# Recognizing a Crp/Fnr family regulator with a helical minibinder

An exposed, greasy helical surface is an awkward thing to bind. Its nonpolar side chains offer area to bury, but the charged and hydroxyl groups among them must either keep their water or find new partners. The site considered here, on a Crp/Fnr family transcriptional regulator from Bacteroidota, posed this problem to a 90-residue minibinder. All structures and binding outcomes below were computed, and none was measured.

Target sequence: MVDPLEAYIRARISPNDTQLTDVLSAFVTRKVRRGEMLLQAGEVCQYCYFVAKGCIQVFVSTNGGTETSRDFVFENNWLTDIYGFANQQASQEFFRAVEPTVVRAIHRDQFGRMQQQVPQFEQIYRQILEQSYATTVYRVNTFMALDALDRVRWLMQHQPRILSRLSNKLVASYLGISPETLSRLKARL

Starting binder: MSNLEKFEKAKEKFEKILEEMEEKYENDDDSTEELFKEFVKAFAEFLLDFKKDPSNDFDEFKKAFNIFVEVSELFDGLLILYFELKEEKE

A model of the two together, with the target as the first chain:
């Protein structure tokens, strides 16, 4: 069985065998059911997650109960509350599996130990932050198009996995439109 | 001006725009499109400036990234307010 985390680590840093073993042993495997939460608003995030299979939704909920999706984290990508994890502050976000998901989870204490014991681990942390930057760039670019039809077109062109793997409800919550509006716009494309 | 000072100044600008948007929302004033456009343009410029940050020191990069996260949360807050107002009208 190919360990997606091992493949990721080997591709990004050049660990010796002992370092690789230490890094991989700092993670635990967690199976997450569809609809299961990894984080709820008000909690302090204690983990960084690597998505080995599946997809995790990052969203906020308003007082009216409307869910606004900020991100969808697919295979070979990281998920954490960057500010809250680092500073031990309560999250404003929810993490929910939208399909059966397998994550490799590292606790904050082990994350800190890896930063000290394996110098190359800083490269992984930098990549986690750079992934967050890239996600934000895609989201801003989506909303540069104020017309909803153009937002759907931009999403099709630059993040087609979101449209192809996720329900209309989830995609609509990311684009800031209703599912009914999204259905009408998709019919025009 | 240092990169951190530039980013803090950008954060202050975003806070002011969000405050104005919240006032319009609370007063049922739906004239928000120009504020939204202003915010999105300013945030796009901030992202370009952040990308140009040549910090090789990872501790300095993390400090700058904390500001980035705070500004990104302001952006998402503004998105929520703006699109909730538009959903009410549709």
């Amino acid at each position: 069985m190919v360990d997606p985390l091992e493949a990721y680590i080997r591709a990004r840093i050049s660990p010796n065998d002992t370092q690789l073993t230490d890094v991989l042993s700092a993670f635990v495997t967690r199976k997450v059911r569809r609809g299961e939460m990894l984080l709820q608003a008000g909690e302090v995030c204690q983990y960084c997650y690597f998505v080995a299979k599946g997809c995790i939704q990052v969203f906020v909920s308003t007082n009216g109960g409307t869910e606004t999706s900020r991100d969808f984290v697919f295979e070979n990508n990281w998920l954490t509350d960057i500010y809250g994890f680092a500073n031990q502050q309560a999250s404003q976000e929810f993490f929910r599996a939208v399909e059966p998901t397998v994550v490799r989870a590292i606790h904050r204490d082990q994350f800190g130990r890896m930063q000290q014991q394996v110098p190359q681990f800083e490269q992984i942390y930098r990549q986690i932050l750079e992934q967050s930057y890239a996600t934000t760039v895609y989201r801003v670019n989506t909303f540069m198009a104020l017309d909803a039809l153009d937002r759907v077109r931009w999403l099709m062109q630059h993040q087609p996995r979101i449209l192809s793997r996720l329900s209309n409800k989830l995609v609509a919550s990311y684009l800031g439109i209703s599912p009914e509006t999204l259905s009408r716009l998709k019919a025009r494309l | 001006m240092s990169n951190l000072e530039k980013f803090e100044k950008a954060k202050e600008k975003f806070e002011k725009i969000l405050e104005e948007m919240e006032e319009k929302y609370e007063n049922d004033d739906d004239s928000t499109e120009e504020l939204f456009k202003e915010f999105v343009k300013a945030f796009a410029e901030f992202l370009l400036d952040f990308k140009k940050d040549p910090s090789n020191d990872f501790d300095e990069f993390k400090k700058a990234f904390n500001i980035f996260v705070e500004v990104s949360e302001l952006f998402d807050g503004l998105l929520i307010l703006y699109f909730e107002l538009k959903e009410e009208k549709e």

The binder laid its second and third helices against a helical stretch of the target, running roughly from Glu122 to Met144, and also reached Arg70 on a strand. Each mutant carried one swap and was compared with the current lead, which at first was the starting design.

## The helical face from Glu122 to Val140

The first mutant was Phe58→Leu, in the binder's third helix, where the ring had rested against the target's Glu122, Tyr125, Arg126 and Leu129. Predicted engagement of the target waned sharply. No reliable bound arrangement emerged, so the leucine's contacts could not be read. Leucine is nonpolar but smaller and not flat, and it probably could not cover the surface that the ring had spanned.

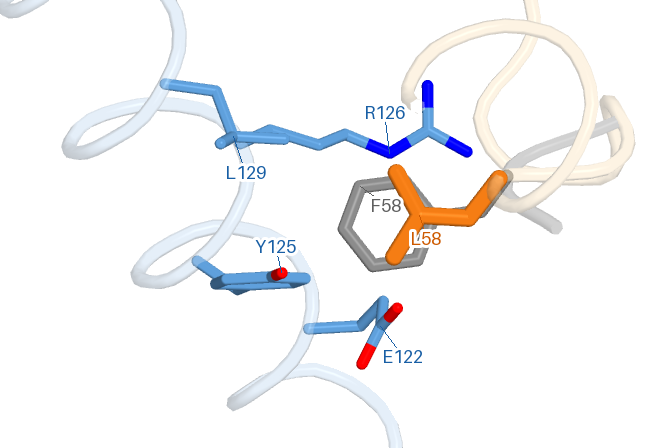
Phe58→Leu beside the target's Glu122, Tyr125, Arg126 and Leu129, with the old side chain in gray, the new one in orange and target residues in blue. Only one of the repeated predictions is pictured each time, with dashes for its possible hydrogen bonds; some don't hold up in repeat predictions, and the text doesn't count them.

Phe65→Trp enlarged a ring on the same helix that had lain among the target's Ile82, Leu129, Ser132 and Tyr133. The swap greatly reduced predicted binding. Tryptophan kept Leu129 and Tyr133 but lost Ile82 and Ser132, and the binder's Phe58 slipped off Leu129. The binder's Glu70 gained a contact with the target's Tyr83, while its Glu73 came near the like charge of the target's Asp81. The indole was probably too bulky to seat without displacing its neighbors.

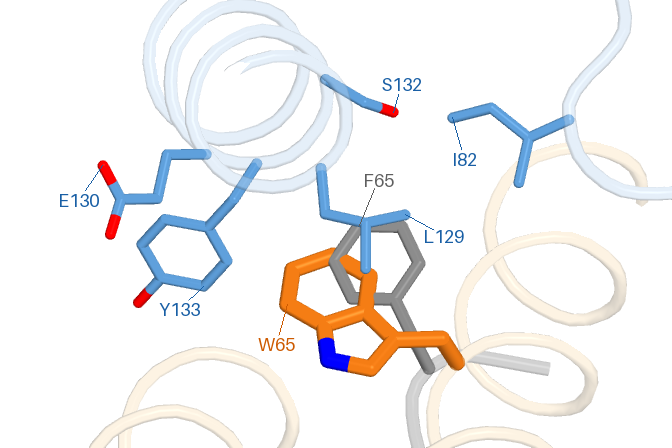
Phe65→Trp among the target's Ile82, Leu129, Glu130, Ser132 and Tyr133.

Leu48→Glu put a charge on the binder's second helix, at a position that had only grazed the target's Tyr133. With it in place, the binder appeared in the model to match the current lead, and the swap was not kept. Glutamate also just brushed Tyr133, and elsewhere the binder's Phe75 picked up the target's Phe143. The carboxylate could presumably stay in water.

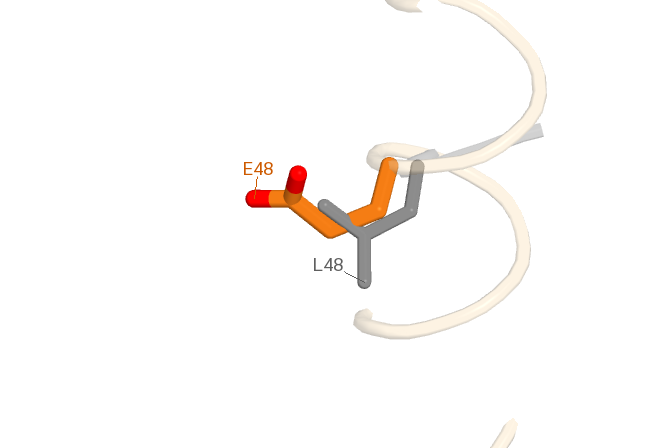
Leu48→Glu, with no target residue near enough to be drawn.

Leu47→Met altered the adjacent residue, which had contacted the target's Tyr133, Val137 and Val140 and hydrogen-bonded to Tyr133 through its own backbone. Computed engagement persisted essentially unchanged, and leucine was retained. Methionine preserved all these interactions and also reached Thr136. A flexible nonpolar chain seemed able to do the same job, with no evident return on the added contact.

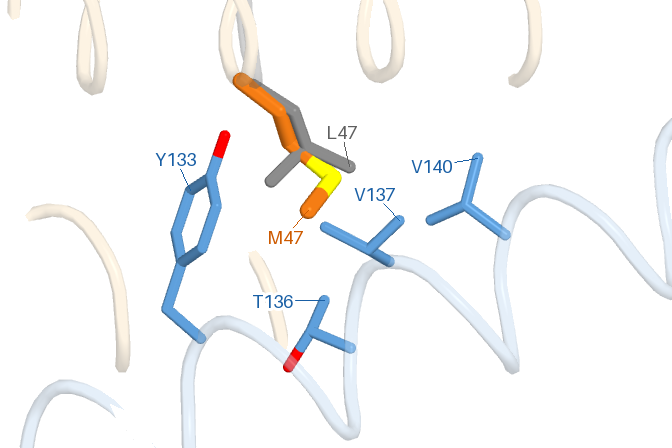
Leu47→Met against the target's Tyr133, Thr136, Val137 and Val140.

Phe75→Pro replaced a ring in the binder's third helix that had leaned on the target's Val140. What this did was cut predicted binding severely, and the mutant could not be placed on the target with any certainty. Proline lacks the amide hydrogen that a helix needs and tends to kink it. Either distortion or the missing ring could have been responsible.

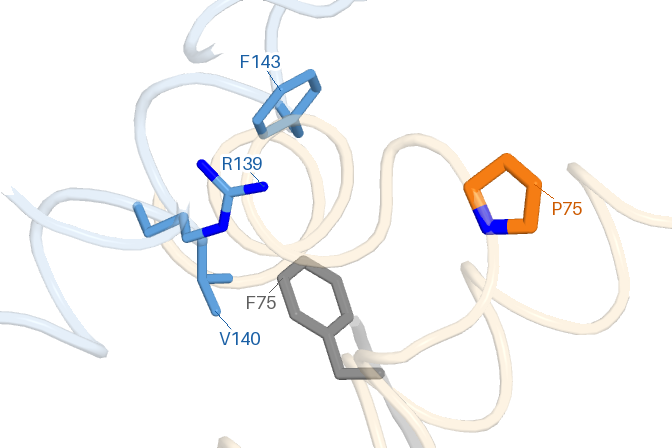
Phe75→Pro, laid onto the earlier design's pose, with the target's Arg139, Val140 and Phe143.

Lys51→Leu removed a charge from the binder's second helix, where the lysine had lain against the target's Tyr133. The mutant was predicted to underperform the current lead by a wide margin. Leucine still touched Tyr133, so the contacts did not explain the loss. Lysine can lay its long chain along an aromatic ring while keeping its tip hydrated, which a shorter, branched residue may have been unable to imitate.

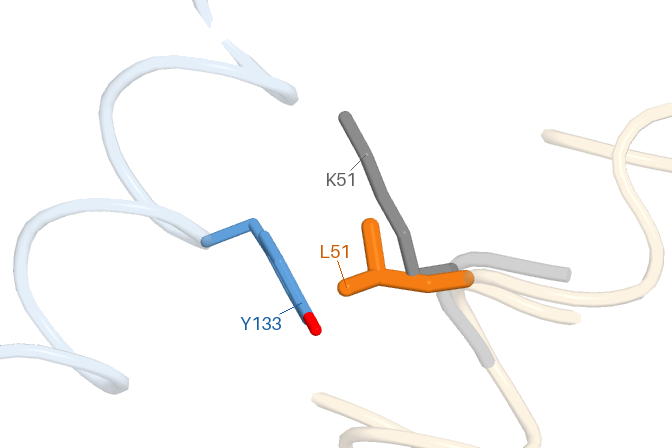
Lys51→Leu next to the target's Tyr133.

## The two ends of the site, at Leu146 and Glu122

Phe36→Tyr added a hydroxyl to a ring in the binder's second helix that had rested on Leu146, in a target loop. Predicted engagement intensified, and this mutant became the current lead. Tyrosine kept the Leu146 contact and formed a hydrogen bond to the backbone of the target's Phe143. Farther off, the binder's Phe75 gained the target's Arg139, and its Glu84 touched Thr66 and hydrogen-bonded to Thr68 of the target. The likeliest reason for the gain was that the hydroxyl found a backbone partner without sacrificing the ring's nonpolar contact.

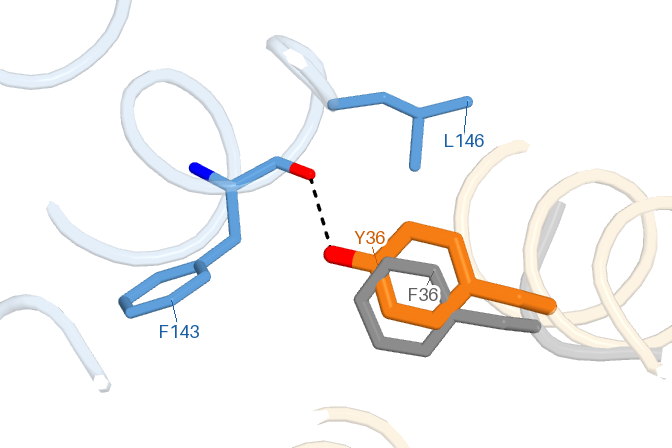
Phe36→Tyr with the target's Phe143 and Leu146.

At the opposite end, Phe58→Glu substituted an acid for the binder ring that covered the target's Glu122, Tyr125, Arg126 and Leu129. This lowered computed binding drastically. The glutamate lost those contacts and sat near the like charge of Glu122, with no salt bridge to Arg126. Although the binder's Val69 gained the target's Tyr83, its Glu33, Lys62 and Phe65 parted from Leu146, Tyr125 and Ser132, respectively. Repulsion may have contributed, but uncharged leucine had also fared very poorly here, which pointed to loss of the ring as the shared cause.

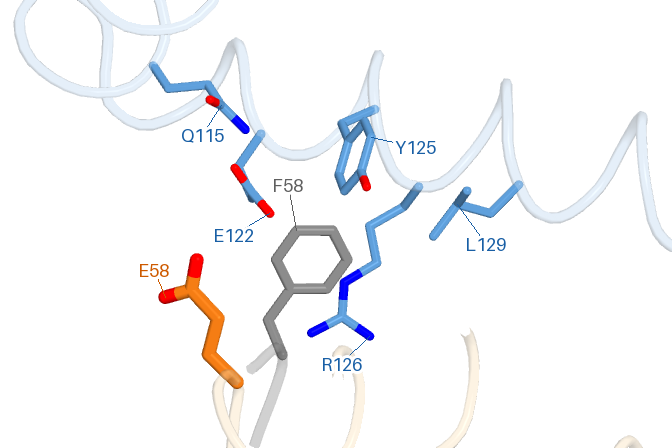
Phe58→Glu with the target's Gln115, Glu122, Tyr125, Arg126 and Leu129.

Tyr36→Glu replaced the binder's new tyrosine, which touched the target's Leu146 and bonded to the backbone of Phe143. With glutamate in place, the binder was predicted to fall far short of the current lead, and no trustworthy complex was obtained. A carboxylate offers little to a leucine and cannot donate a hydrogen bond to a backbone carbonyl. Taken together, the residues tried here suggested that a polar tip helped when a ring carried it.

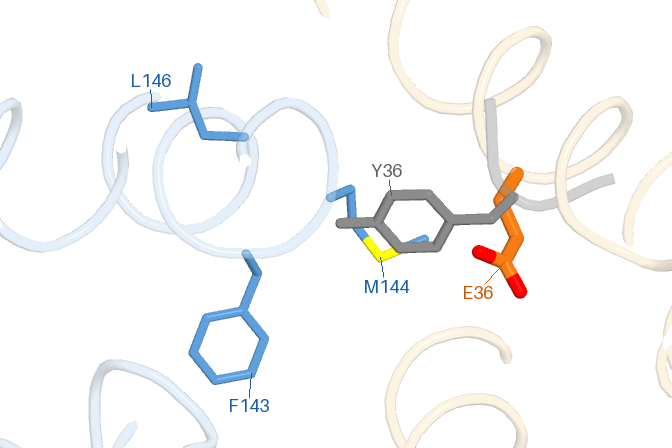
Tyr36→Glu near the target's Phe143, Met144 and Leu146.

## The flank formed by Arg70, Arg139 and Phe143

Asp76→Tyr changed an acid in the binder's third helix that had formed salt bridges with the target's Arg70 and Arg139. Modelled engagement waned. Tyrosine still lay against Arg70, but the salt bridges were gone, and the binder's Phe58 lost the target's Leu129. The binder's Glu73 took up a salt bridge with Arg70 while also approaching the target's like-charged Glu93. That substitute pairing apparently did not make up for a carboxylate positioned to serve both arginines.

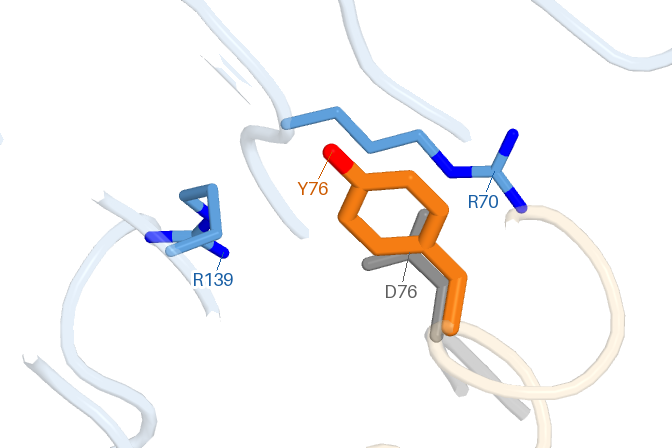
Asp76→Tyr with the target's Arg70 and Arg139.

One helical turn along, Leu79→Thr shortened a binder side chain that had rested on the target's Phe143. The effect was to reduce predicted binding. Threonine still touched Phe143, but the binder's Phe58, Phe75 and Glu84 lost their respective contacts with the target's Leu129, Arg139 and Thr66. Being smaller, more polar and less suited to a helix, threonine probably supported this flank less well.

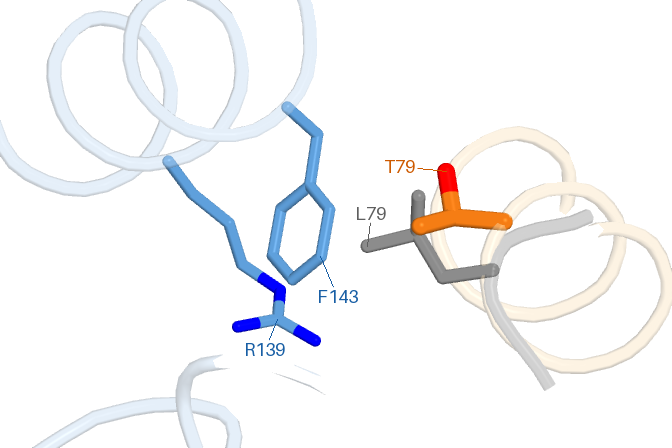
Leu79→Thr beside the target's Arg139 and Phe143.

## The connecting loop and the periphery

Pro54→Phe fell in the loop between the binder's second and third helices, where proline had made no lasting contact with the target. In the prediction, the mutant outbound the current lead, and it took over that role with Tyr36 retained. The new ring settled against the target's Glu130 and Tyr133. At the far end, the binder's Phe83 gained the target's Gly176, while its Glu84 let go of Thr66 and Thr68. The ring probably helped by covering more surface around Tyr133, though removing proline may also have relaxed the loop.

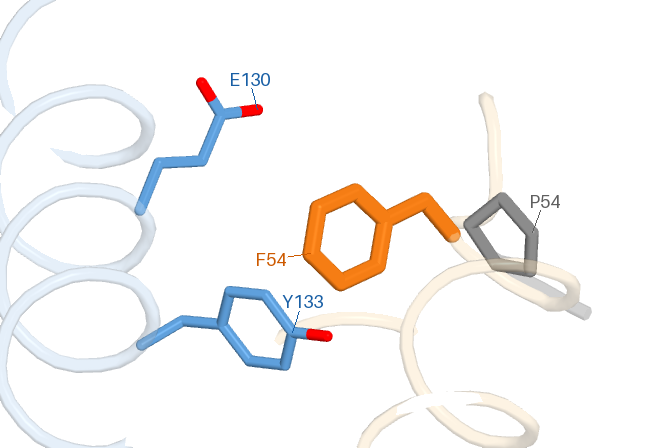
Pro54→Phe against the target's Glu130 and Tyr133.

Asp59→Glu lengthened an acid in the binder's third helix that had no stable partner on the target. Predicted engagement stayed about level, and aspartate was kept. Glutamate found no partner either, as might be expected of a conservative swap that probably faced solvent.

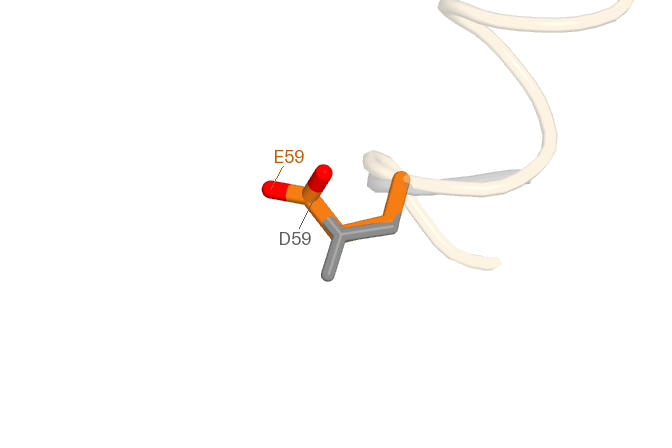
Asp59→Glu, with no target residue within drawing range.

Ser72→Asp introduced a charge on the same helix, where serine had made only glancing contact with the target's Thr136. This left computed binding much as it was, so the swap was set aside. Aspartate pressed against Thr136 and hydrogen-bonded to it, but the binder's Ile80 and Phe83 lost the target's Thr68 and Gly176, respectively. Those losses, or the cost of taking water from a carboxylate, may have offset the new bond.

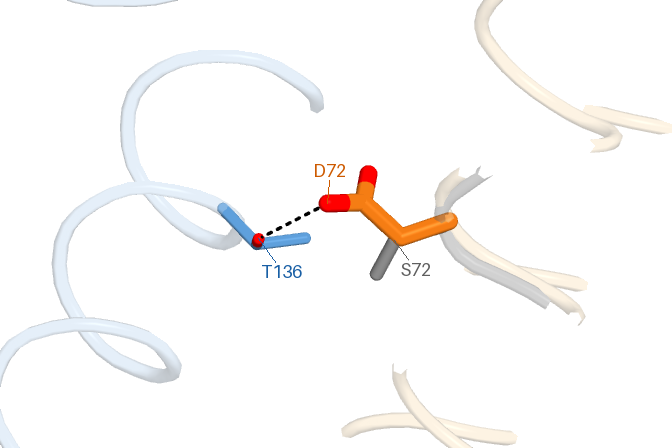
Ser72→Asp with the target's Thr136.

Leu48→Ile returned to the binder position that skimmed the target's Tyr133. The mutant appeared, by prediction, to equal the current lead and was not adopted. Isoleucine made the same marginal contact. Since glutamate had also been tolerated, this side chain seemed to contribute little to recognition.

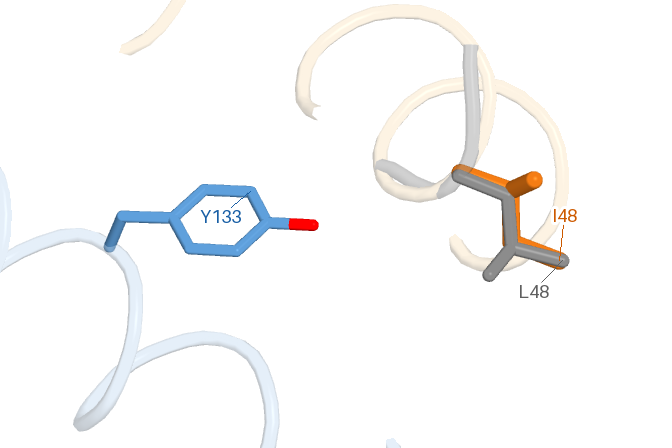
Leu48→Ile near the target's Tyr133.

Glu73→Gln neutralized a residue in the binder's third helix that lay at the fringe of the target's Arg70 and Gln92. Modelled engagement persisted at about the same level, and glutamate stayed. Glutamine brushed the same residues. Unlike the binder's Asp76, this acid had formed no salt bridge in the current lead, which probably left its charge dispensable.

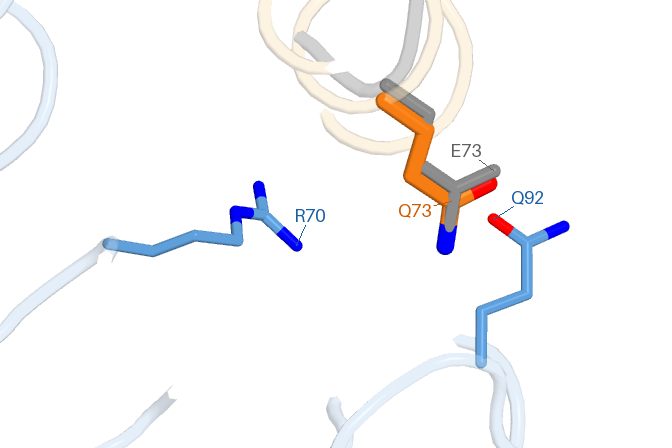
Glu73→Gln with the target's Arg70 and Gln92.

Lys24→Phe placed a ring on the binder's first helix, where lysine had made no persistent contact with the target. The swap left predicted binding roughly where it stood and was not carried forward. The ring did not engage the target either. Elsewhere, the backbone of the binder's Asn56 gained a hydrogen bond to the target's Arg126, and the binder's Phe83 lost Gly176. An aromatic group out of the target's reach presumably had nothing there to cover.

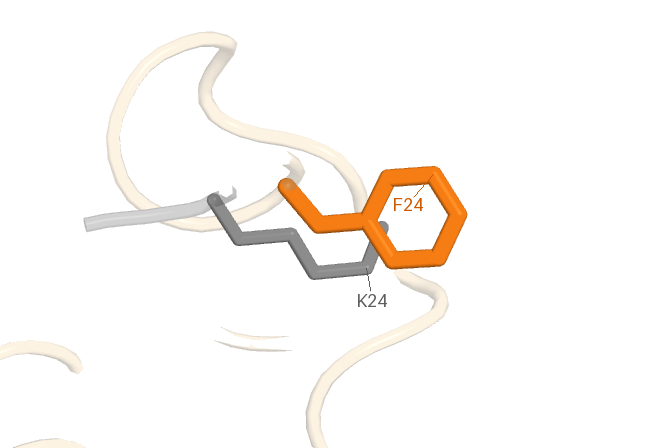
Lys24→Phe, with no target residue close enough to appear.

## The assembled interface

The best design overall was Phe36→Tyr + Pro54→Phe. It was predicted to bind far better than the starting design, and its interface was modelled with confidence.

Final binder: MSNLEKFEKAKEKFEKILEEMEEKYENDDDSTEELYKEFVKAFAEFLLDFKKDFSNDFDEFKKAFNIFVEVSELFDGLLILYFELKEEKE

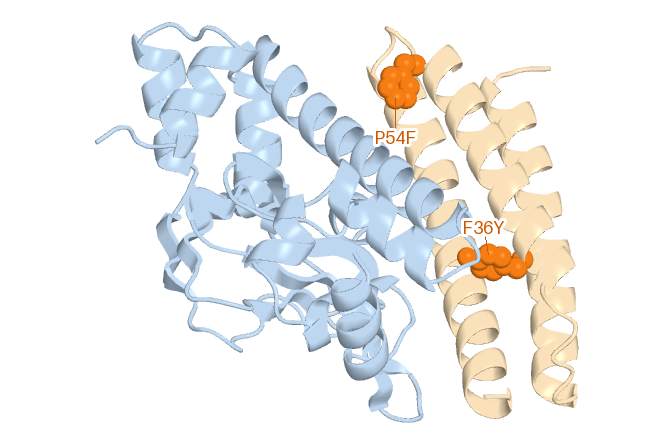
The final complex, with the target in pale blue, the binder in pale orange and the side chains that differ from the start as orange spheres.

## What this target asks of a binder

The predictions favored close-fitting rings along the target's helical face: phenylalanine at binder position 58 over Tyr125, Arg126 and Leu129, at 65 between Ile82 and Tyr133, and at 54 beside Glu130 and Tyr133. Leucine or methionine served at 47, lysine was preferred to leucine at 51, and leucine to threonine at 79. The binder's Phe43, Phe50, Phe61, Phe68 and Phe83 also lined the interface, but were never varied.

Polar groups were favored where they had well-placed partners, with tyrosine at binder position 36 reaching the target's Phe143 backbone and aspartate at 76 pairing with its Arg70 and Arg139. An added hydrogen bond at 72 brought no net predicted gain, and binder positions 24, 48, 59 and 73 were indifferent to the swaps tried.

The predictions argued against shrinking the ring at 58, enlarging the one at 65, putting an acid at 36 or 58, removing the charge at 76, or replacing the helical Phe75 with proline.